Substitutions in a minibinder against a Burkholderiales lumazine-binding family protein

Target, a lumazine-binding family protein from Burkholderiales: MQSDHHASIEAIVDAYLSSVYSGDTTTLAQLFNVNAQVFGEIDGNAYHKPIAAYLNGVASRQSPQALGEPYRMRLLAVDQLGSIATATLHSPMLGFNYQLYLTLRRLEGKWSIVNKTFTNIGTE

Starting design, a 65-residue minibinder: NDENLKYDEAAYEMGTGEQRELFIRFYRQIFNQRSTEEMQAVLAAAKRADLTDAQLRALLLLYAP

The predicted pose of the binder on its target:
Amino acid sequence: MQSDHHASIEAIVDAYLSSVYSGDTTTLAQLFNVNAQVFGEIDGNAYHKPIAAYLNGVASRQSPQALGEPYRMRLLAVDQLGSIATATLHSPMLGFNYQLYLTLRRLEGKWSIVNKTFTNIGTE
Amino acid sequence: NDENLKYDEAAYEMGTGEQRELFIRFYRQIFNQRSTEEMQAVLAAAKRADLTDAQLRALLLLYAP
């Protein structure tokens, strides 16, 4: 039971990383709750957008895959407490060394991402 | 063949006519690059251009993970 939920969370994270790498906003949209928010920082500039605006940004740029970047994204950790979870990810891309947290929630038997927070750690 | 770019209209509107034209040009450049080095060069060029702070920030935020 607990291990089955970890496998589901890991599958969501893998699909998230793969979709960010390829720029697949259709798959990305399916992984997030419609009310999810994205918070972070890029070069000292605050980032805060609801998921729809985040997805528009992904569609408005070349993906890491289209730029020929090697796939270096990875899941570092998952921590689950019943119907909630966090995932810690390393996601170097687009010239930045990003690390991020995903917060996930199970609702009606389905896990989805409800929050994403990120920062750049490589130039600090 | 240009696609309809979904740019940040609020940031776009913060500029003069010349700044609006320049903002759209950088937005398109980010969409058309073929390497990470080239995408970073577009950002560097945008930082030197006569854009409003809001316009430059909107371009920078496209690089989110």

The site on the target combines hydrophobic and aromatic residues, including Ile42, Tyr47, Leu94, Phe96, Tyr98 and Phe118, with polar and charged ones such as Lys49, Ser60, Arg61 and Glu69. All structures and outcomes here are computed predictions, untested by experiment. Each variant is made from, and compared with, the working design, meaning the best binder sequence up to that point.

The first variant is L60F. Binder Leu60, in the last helix, rests against target Ile42 and Asn45. With the starting design as the point of comparison, the predicted binding outcome is a wash. Phe60 keeps Ile42 and trades Asn45 for target Asp43 and Phe96, so a ring appears to fit without adding anything. Leucine stays.

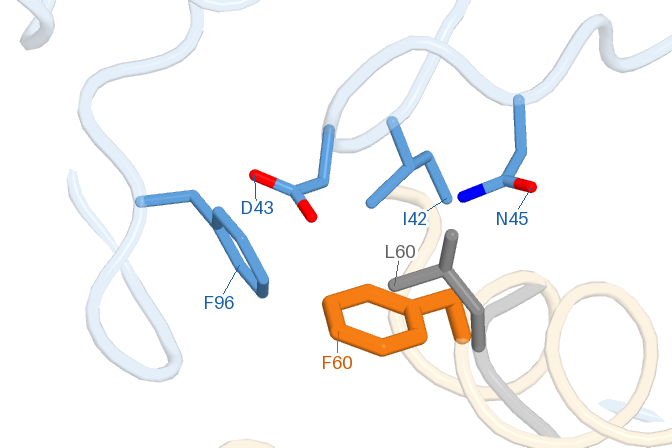
L60F, with the old side chain in gray, the new one in orange, and target Ile42, Asp43, Asn45 and Phe96 in blue. Only one of the repeated predictions is pictured each time, with dashes for its possible hydrogen bonds; the description keeps to bonds found in a majority of the models.

Consider R34F+A64Q. Binder Arg34 only grazes target Ala66 and Leu67, whereas Ala64 sits against target Tyr47 and Phe118 and makes a backbone hydrogen bond to Arg61. Modelled affinity is greatly lowered, and the pair is dropped. No reliable bound arrangement emerges. Crowding by glutamine is plausible, but the two substitutions cannot be separated.

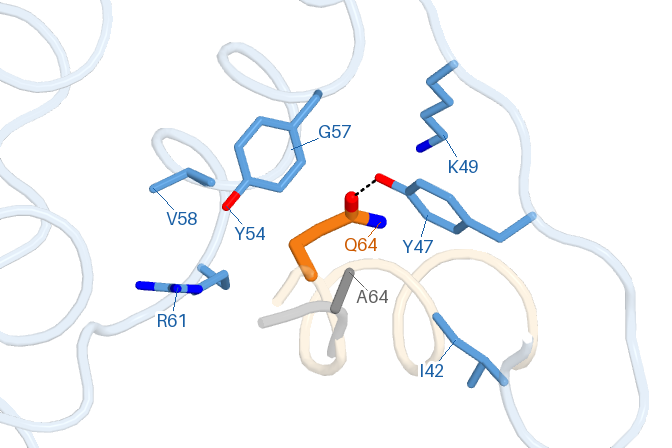
A64Q among target Ile42, Tyr47, Lys49, Tyr54 and Arg61.

A64H changes only the alanine beside target Tyr47 and Phe118. Predicted affinity goes down, so Ala64 remains. His64 hydrogen-bonds to Tyr47 and reaches target Lys49, Gly57 and Val58, but no longer meets Phe118. The added contacts probably fail to repay the cost of fitting a larger, polar group into a confined space.

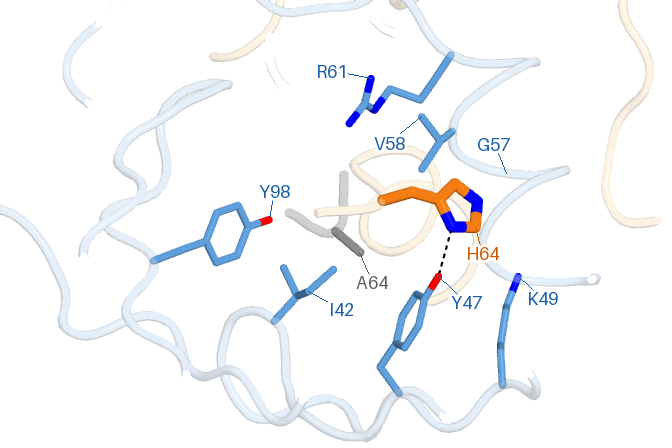
A64H with target Tyr47, Lys49, Gly57, Val58 and Arg61.

L62F replaces a leucine that lies on target Gly57 and hydrogen-bonds through its backbone to Arg61. Computed affinity is retained at about the level of the working design, which is left as it is. Phe62 preserves the backbone bond and leans on target Ser60 and Arg61 instead, apparently an even exchange.

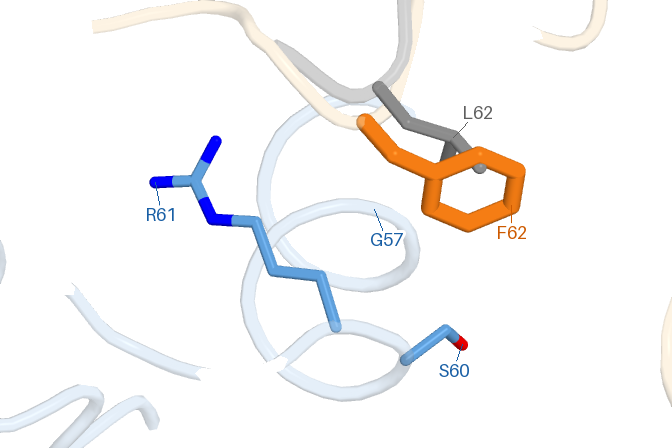
L62F beside target Gly57, Ser60 and Arg61.

L62V alters the same leucine over target Gly57. The predicted outcome is a large loss, and Leu62 is kept. Val62 still bonds to target Arg61 and also touches it, but leaves Gly57. Phenylalanine leaves Gly57 too, so that alone cannot explain the result. Valine, short and branched near the backbone, may cover this surface poorly or unsettle the helix end.

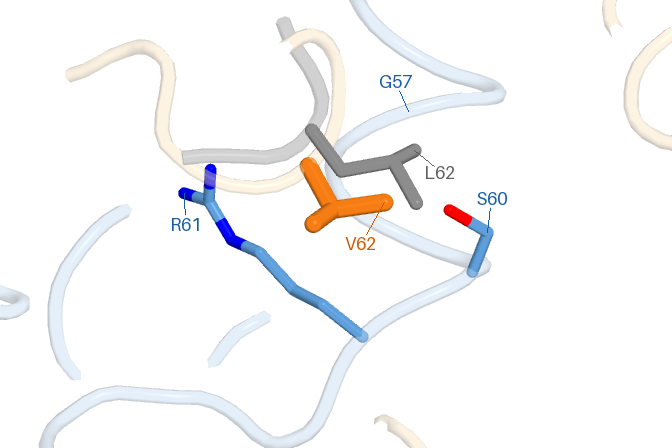
L62V beside target Gly57, Ser60 and Arg61.

Next is L61S, at a leucine in contact with target Tyr47. Relative to the working design, expected affinity is raised, and L61S is carried forward. Ser61 still touches Tyr47, and binder Gln40 picks up target Phe96 while some other contacts lapse. No clear cause stands out, though a small polar side chain may sit more easily near target Tyr47 and Lys49.

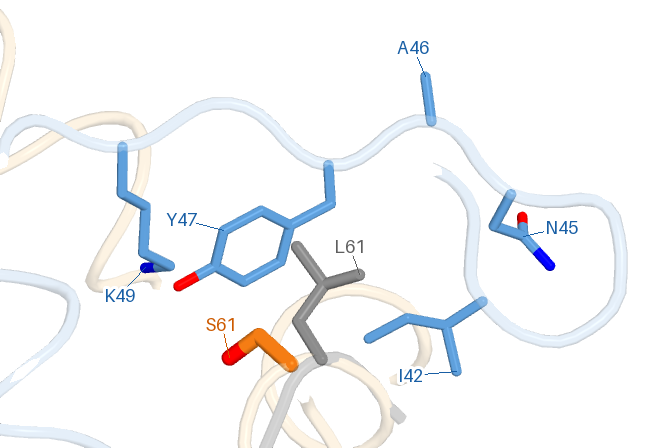
L61S with target Ile42, Asn45, Ala46, Tyr47 and Lys49.

In R34V+A64W, the outgoing arginine skims target Leu67, and the alanine contacts target Tyr47 and bonds to Arg61. Predicted affinity goes down sharply, and neither substitution is kept. The binder cannot be placed on the target with confidence. Tryptophan is probably too large for position 64, in line with histidine, although a contribution from Val34 is not excluded.

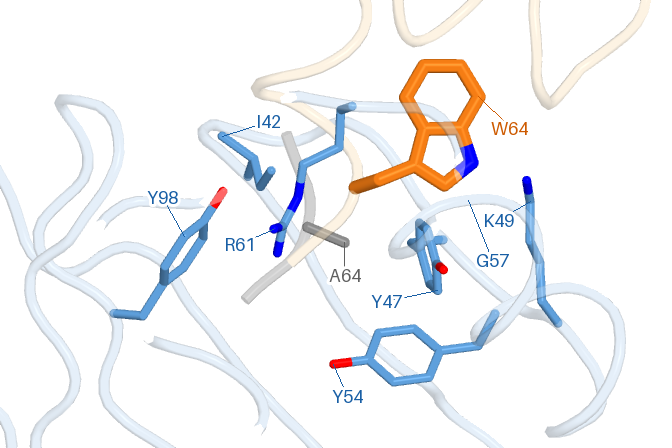
A64W among target Ile42, Tyr47, Tyr54, Arg61 and Tyr98.

D8E+A64Y lengthens an aspartate that forms a salt bridge with target Lys49 and replaces the alanine next to target Tyr47. Computed affinity is greatly diminished, and the variant is set aside. The binder shifts, Glu8 finds no stable partner, and Tyr64 lies against target Lys49, Tyr54 and Gly57. Either the lost salt bridge or the bulky ring could be responsible, or both.

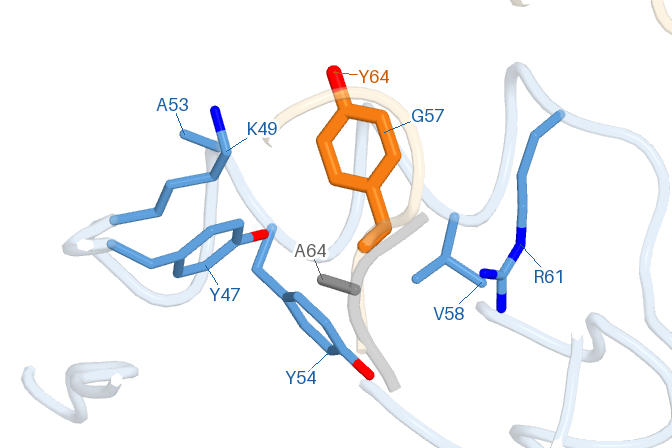
A64Y with target Tyr47, Lys49, Tyr54, Gly57 and Arg61.

Q33A+L56Y changes binder Gln33, a loop residue with a backbone hydrogen bond to target Gln62, and Leu56, which has no persistent target contact. The modelled outcome is a gain, and both substitutions join L61S in the working design. Ala33 only brushes target Gln62 and Leu67, as Tyr56 does Asp43 and Asn45. Elsewhere, binder Phe31 takes over the bond to Gln62, while Met39 and Ala64 regain target Leu94 and Phe118, respectively. The benefit may come from subtle reseating and cannot be assigned to either substitution.

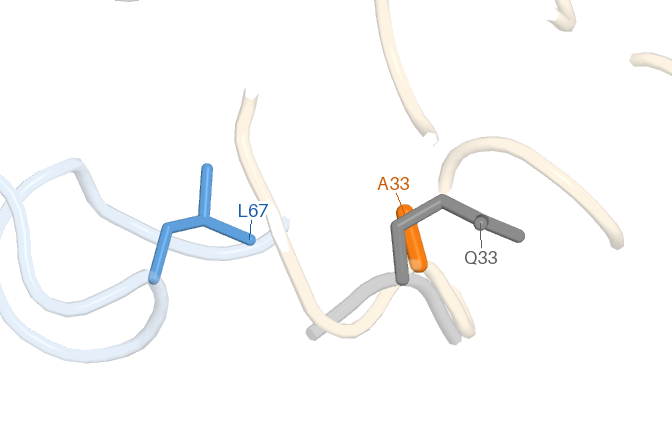
Q33A near target Leu67.

Consider A58E, at a position in the last helix that makes no lasting contact with the target. Predicted affinity is neither raised nor lowered, so Ala58 stays. Glu58 forms a salt bridge with target Lys49, but binder Ser61 loses the hydrogen bond it now makes to that lysine. One polar interaction may simply replace another.

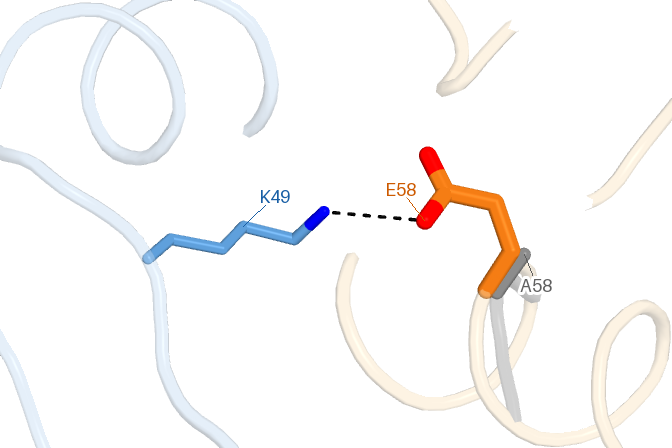
A58E with target Lys49.

T36N+M39R alters the binder's fourth helix, where Thr36 hydrogen-bonds to target Glu69 and touches Leu94, and Met39 lies against target Leu67 and Leu94. Predicted affinity falls steeply, and both original residues remain. Asn36 keeps the Glu69 bond and Arg39 still meets Leu67, but neither contacts Leu94. This leucine patch probably needs nonpolar cover, although the share of each substitution is unknown.

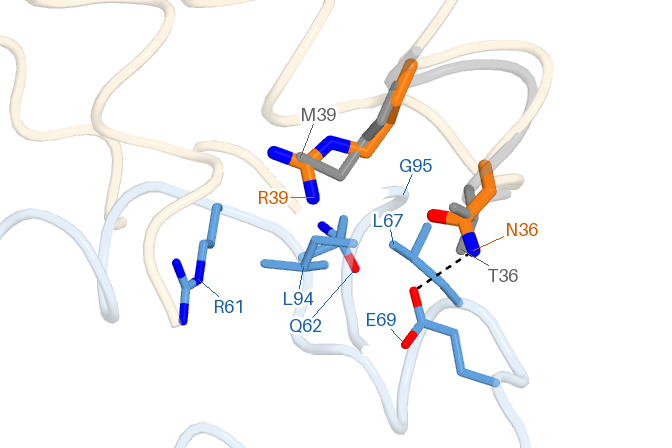
T36N+M39R with target Arg61, Gln62, Leu67, Glu69, Leu94 and Gly95.

F31G removes the ring of a residue that rests on target Ser60 and makes a backbone bond to Gln62. Expected affinity is essentially retained, and the working design stands. Gly31 hardly reaches the target, but binder Ala33 assumes the Gln62 bond, and binder Ile30 and Met39 contact target Arg61. These neighbors seem to compensate.

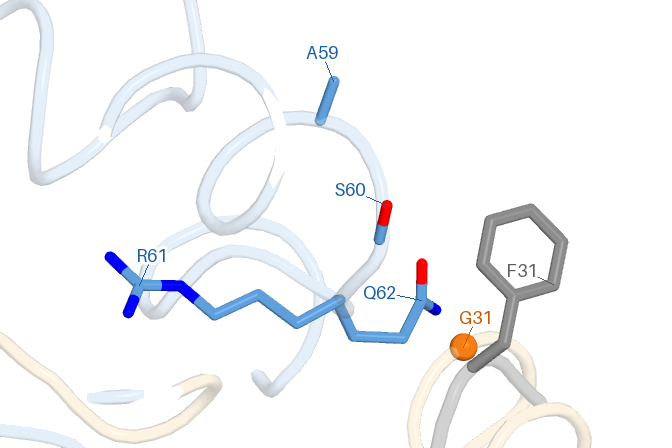
F31G beside target Ala59, Ser60, Arg61 and Gln62.

In A33M+R57E, the original alanine is at the fringe of target Gln62 and Leu67, and the arginine lies against target Asn45. The predicted outcome is a loss, and the pair is not adopted. Met33 remains peripheral, Glu57 scarcely reaches Asn45, and hydrogen bonds from binder Tyr27 and Ser61 disappear. Reversing a charge in the vicinity of target Asp43 may be unfavorable, but R57E is not examined alone.

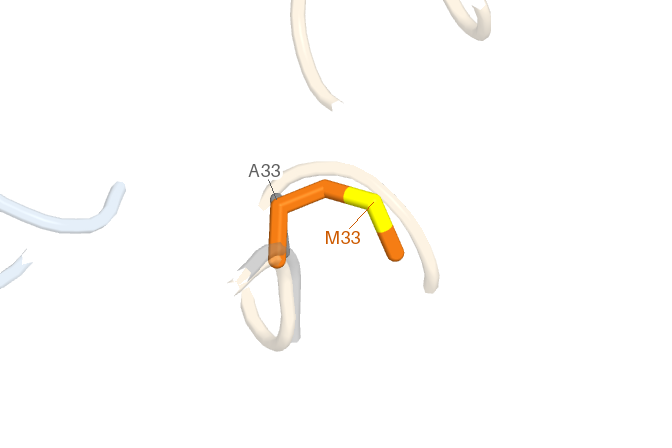
A33M, with no target residue close enough to be drawn.

Y27K+K47A replaces a tyrosine hydrogen-bonded to target Ser60 and a lysine paired with target Asp43. Modelled affinity is neither clearly raised nor lowered, and the working design is unchanged. Neither new residue holds a target contact, which suggests that the original interactions contribute little net binding, as is common where water competes for polar groups.

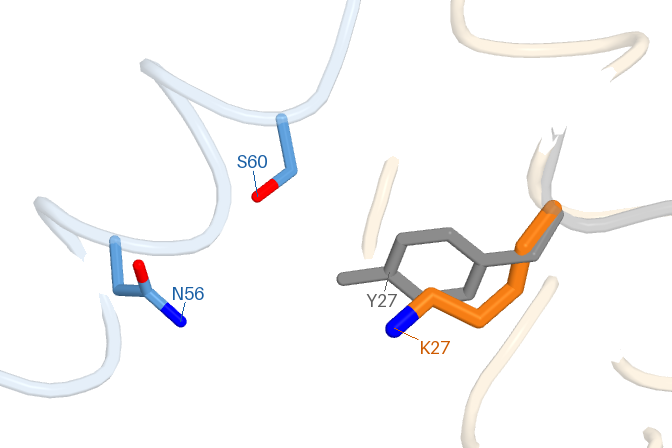
Y27K near target Asn56 and Ser60.

Y63F removes the hydroxyl from a tyrosine that sits against target Phe96 and makes a backbone hydrogen bond to Tyr98. Predicted affinity stays about the same, and Tyr63 is kept. Phe63 preserves both interactions, so the hydroxyl appears dispensable.

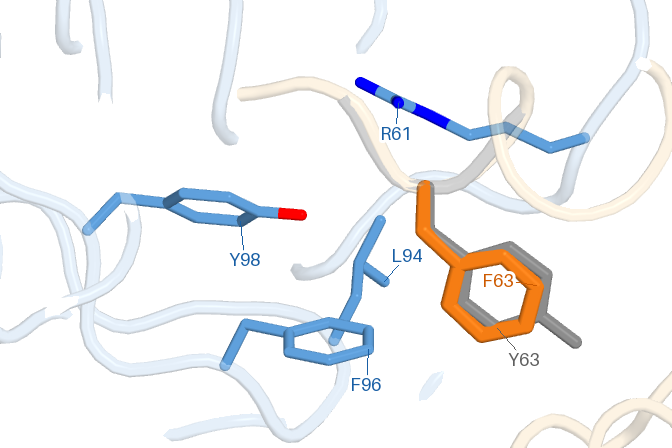
Y63F with target Arg61, Leu94, Phe96 and Tyr98.

Y27Q+Y63W exchanges the binder tyrosines that face target Ser60 and Phe96. Computed affinity is roughly retained, and neither change is taken up. Gln27 hydrogen-bonds to the Ser60 backbone, while Trp63 keeps the Phe96 and Tyr98 interactions and adds target Leu94, which binder Met39 loses. Position 63 seems to accommodate aromatic rings of different sizes.

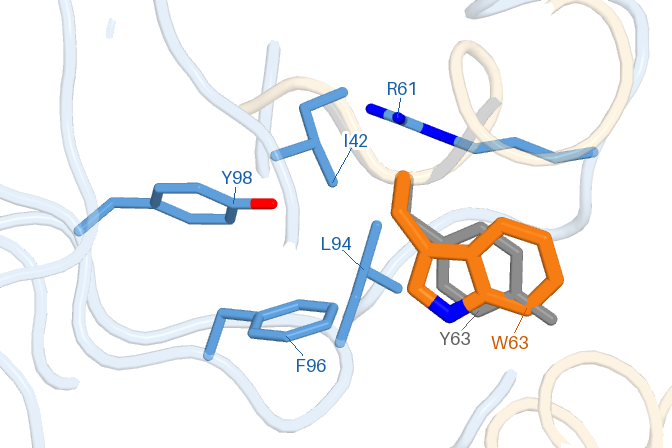
Y63W with target Ile42, Arg61, Leu94, Phe96 and Tyr98.

F31R puts a charge in place of the ring that rests on target Ser60. The predicted outcome is a wash, and Phe31 stays. Arg31 gives up Ser60 but maintains the backbone bond to target Gln62. Together with the glycine variant, this suggests that side-chain identity matters little here.

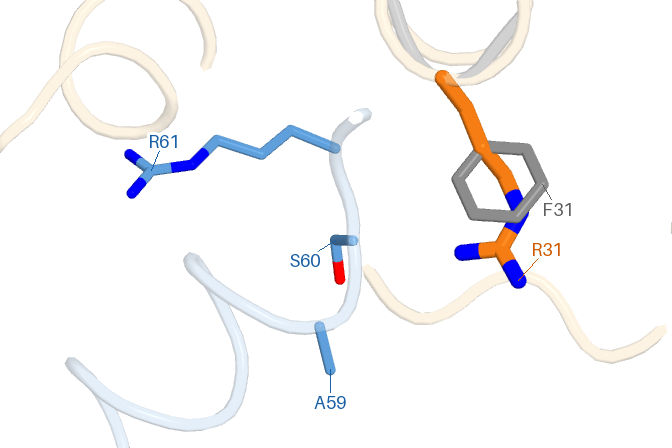
F31R beside target Ala59, Ser60 and Arg61.

The best design overall carries Q33A+L56Y+L61S. It is predicted to bind far better than the starting design, and its interface is modelled with confidence.

Final design: NDENLKYDEAAYEMGTGEQRELFIRFYRQIFNARSTEEMQAVLAAAKRADLTDAQYRALLSLYAP

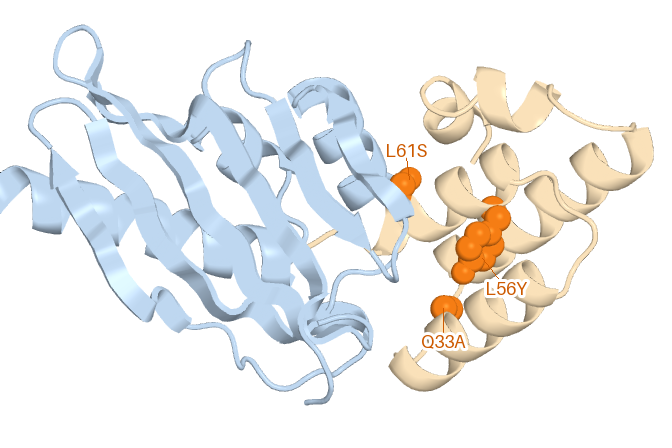
The whole final complex, with the target in pale blue, the binder in pale orange, and side chains that differ from the start as orange spheres.

The predictions favor a binder whose C-terminal end fits closely into the target's aromatic site. Binder residues 62 to 65 make backbone hydrogen bonds to target Arg61, Tyr98, Tyr54 and Lys116, and binder Pro65, which is never varied, nestles against target Tyr98, Leu100 and Phe118. Alanine is preferred at position 64, leucine or phenylalanine serves at 60 and 62, and each aromatic residue tried at 63 maintains the contact with target Phe96. Serine is favored over leucine at 61. In a second patch, binder Thr36 and Met39 together supply a hydrogen bond to target Glu69 and nonpolar cover for Leu67 and Leu94. At the margins, binder Ala33 and Tyr56 are favored as a pair, while positions 27, 31, 47 and 58 tolerate the changes tried.

The predictions argue against larger side chains at 64, valine at 62, the polar pair Asn36 and Arg39, and Met33 combined with Glu57. An added hydrogen bond or salt bridge does not by itself raise modelled affinity. What this target appears to want most is an uncrowded C-terminal fit, supported by hydrophobic contact at its leucine patch.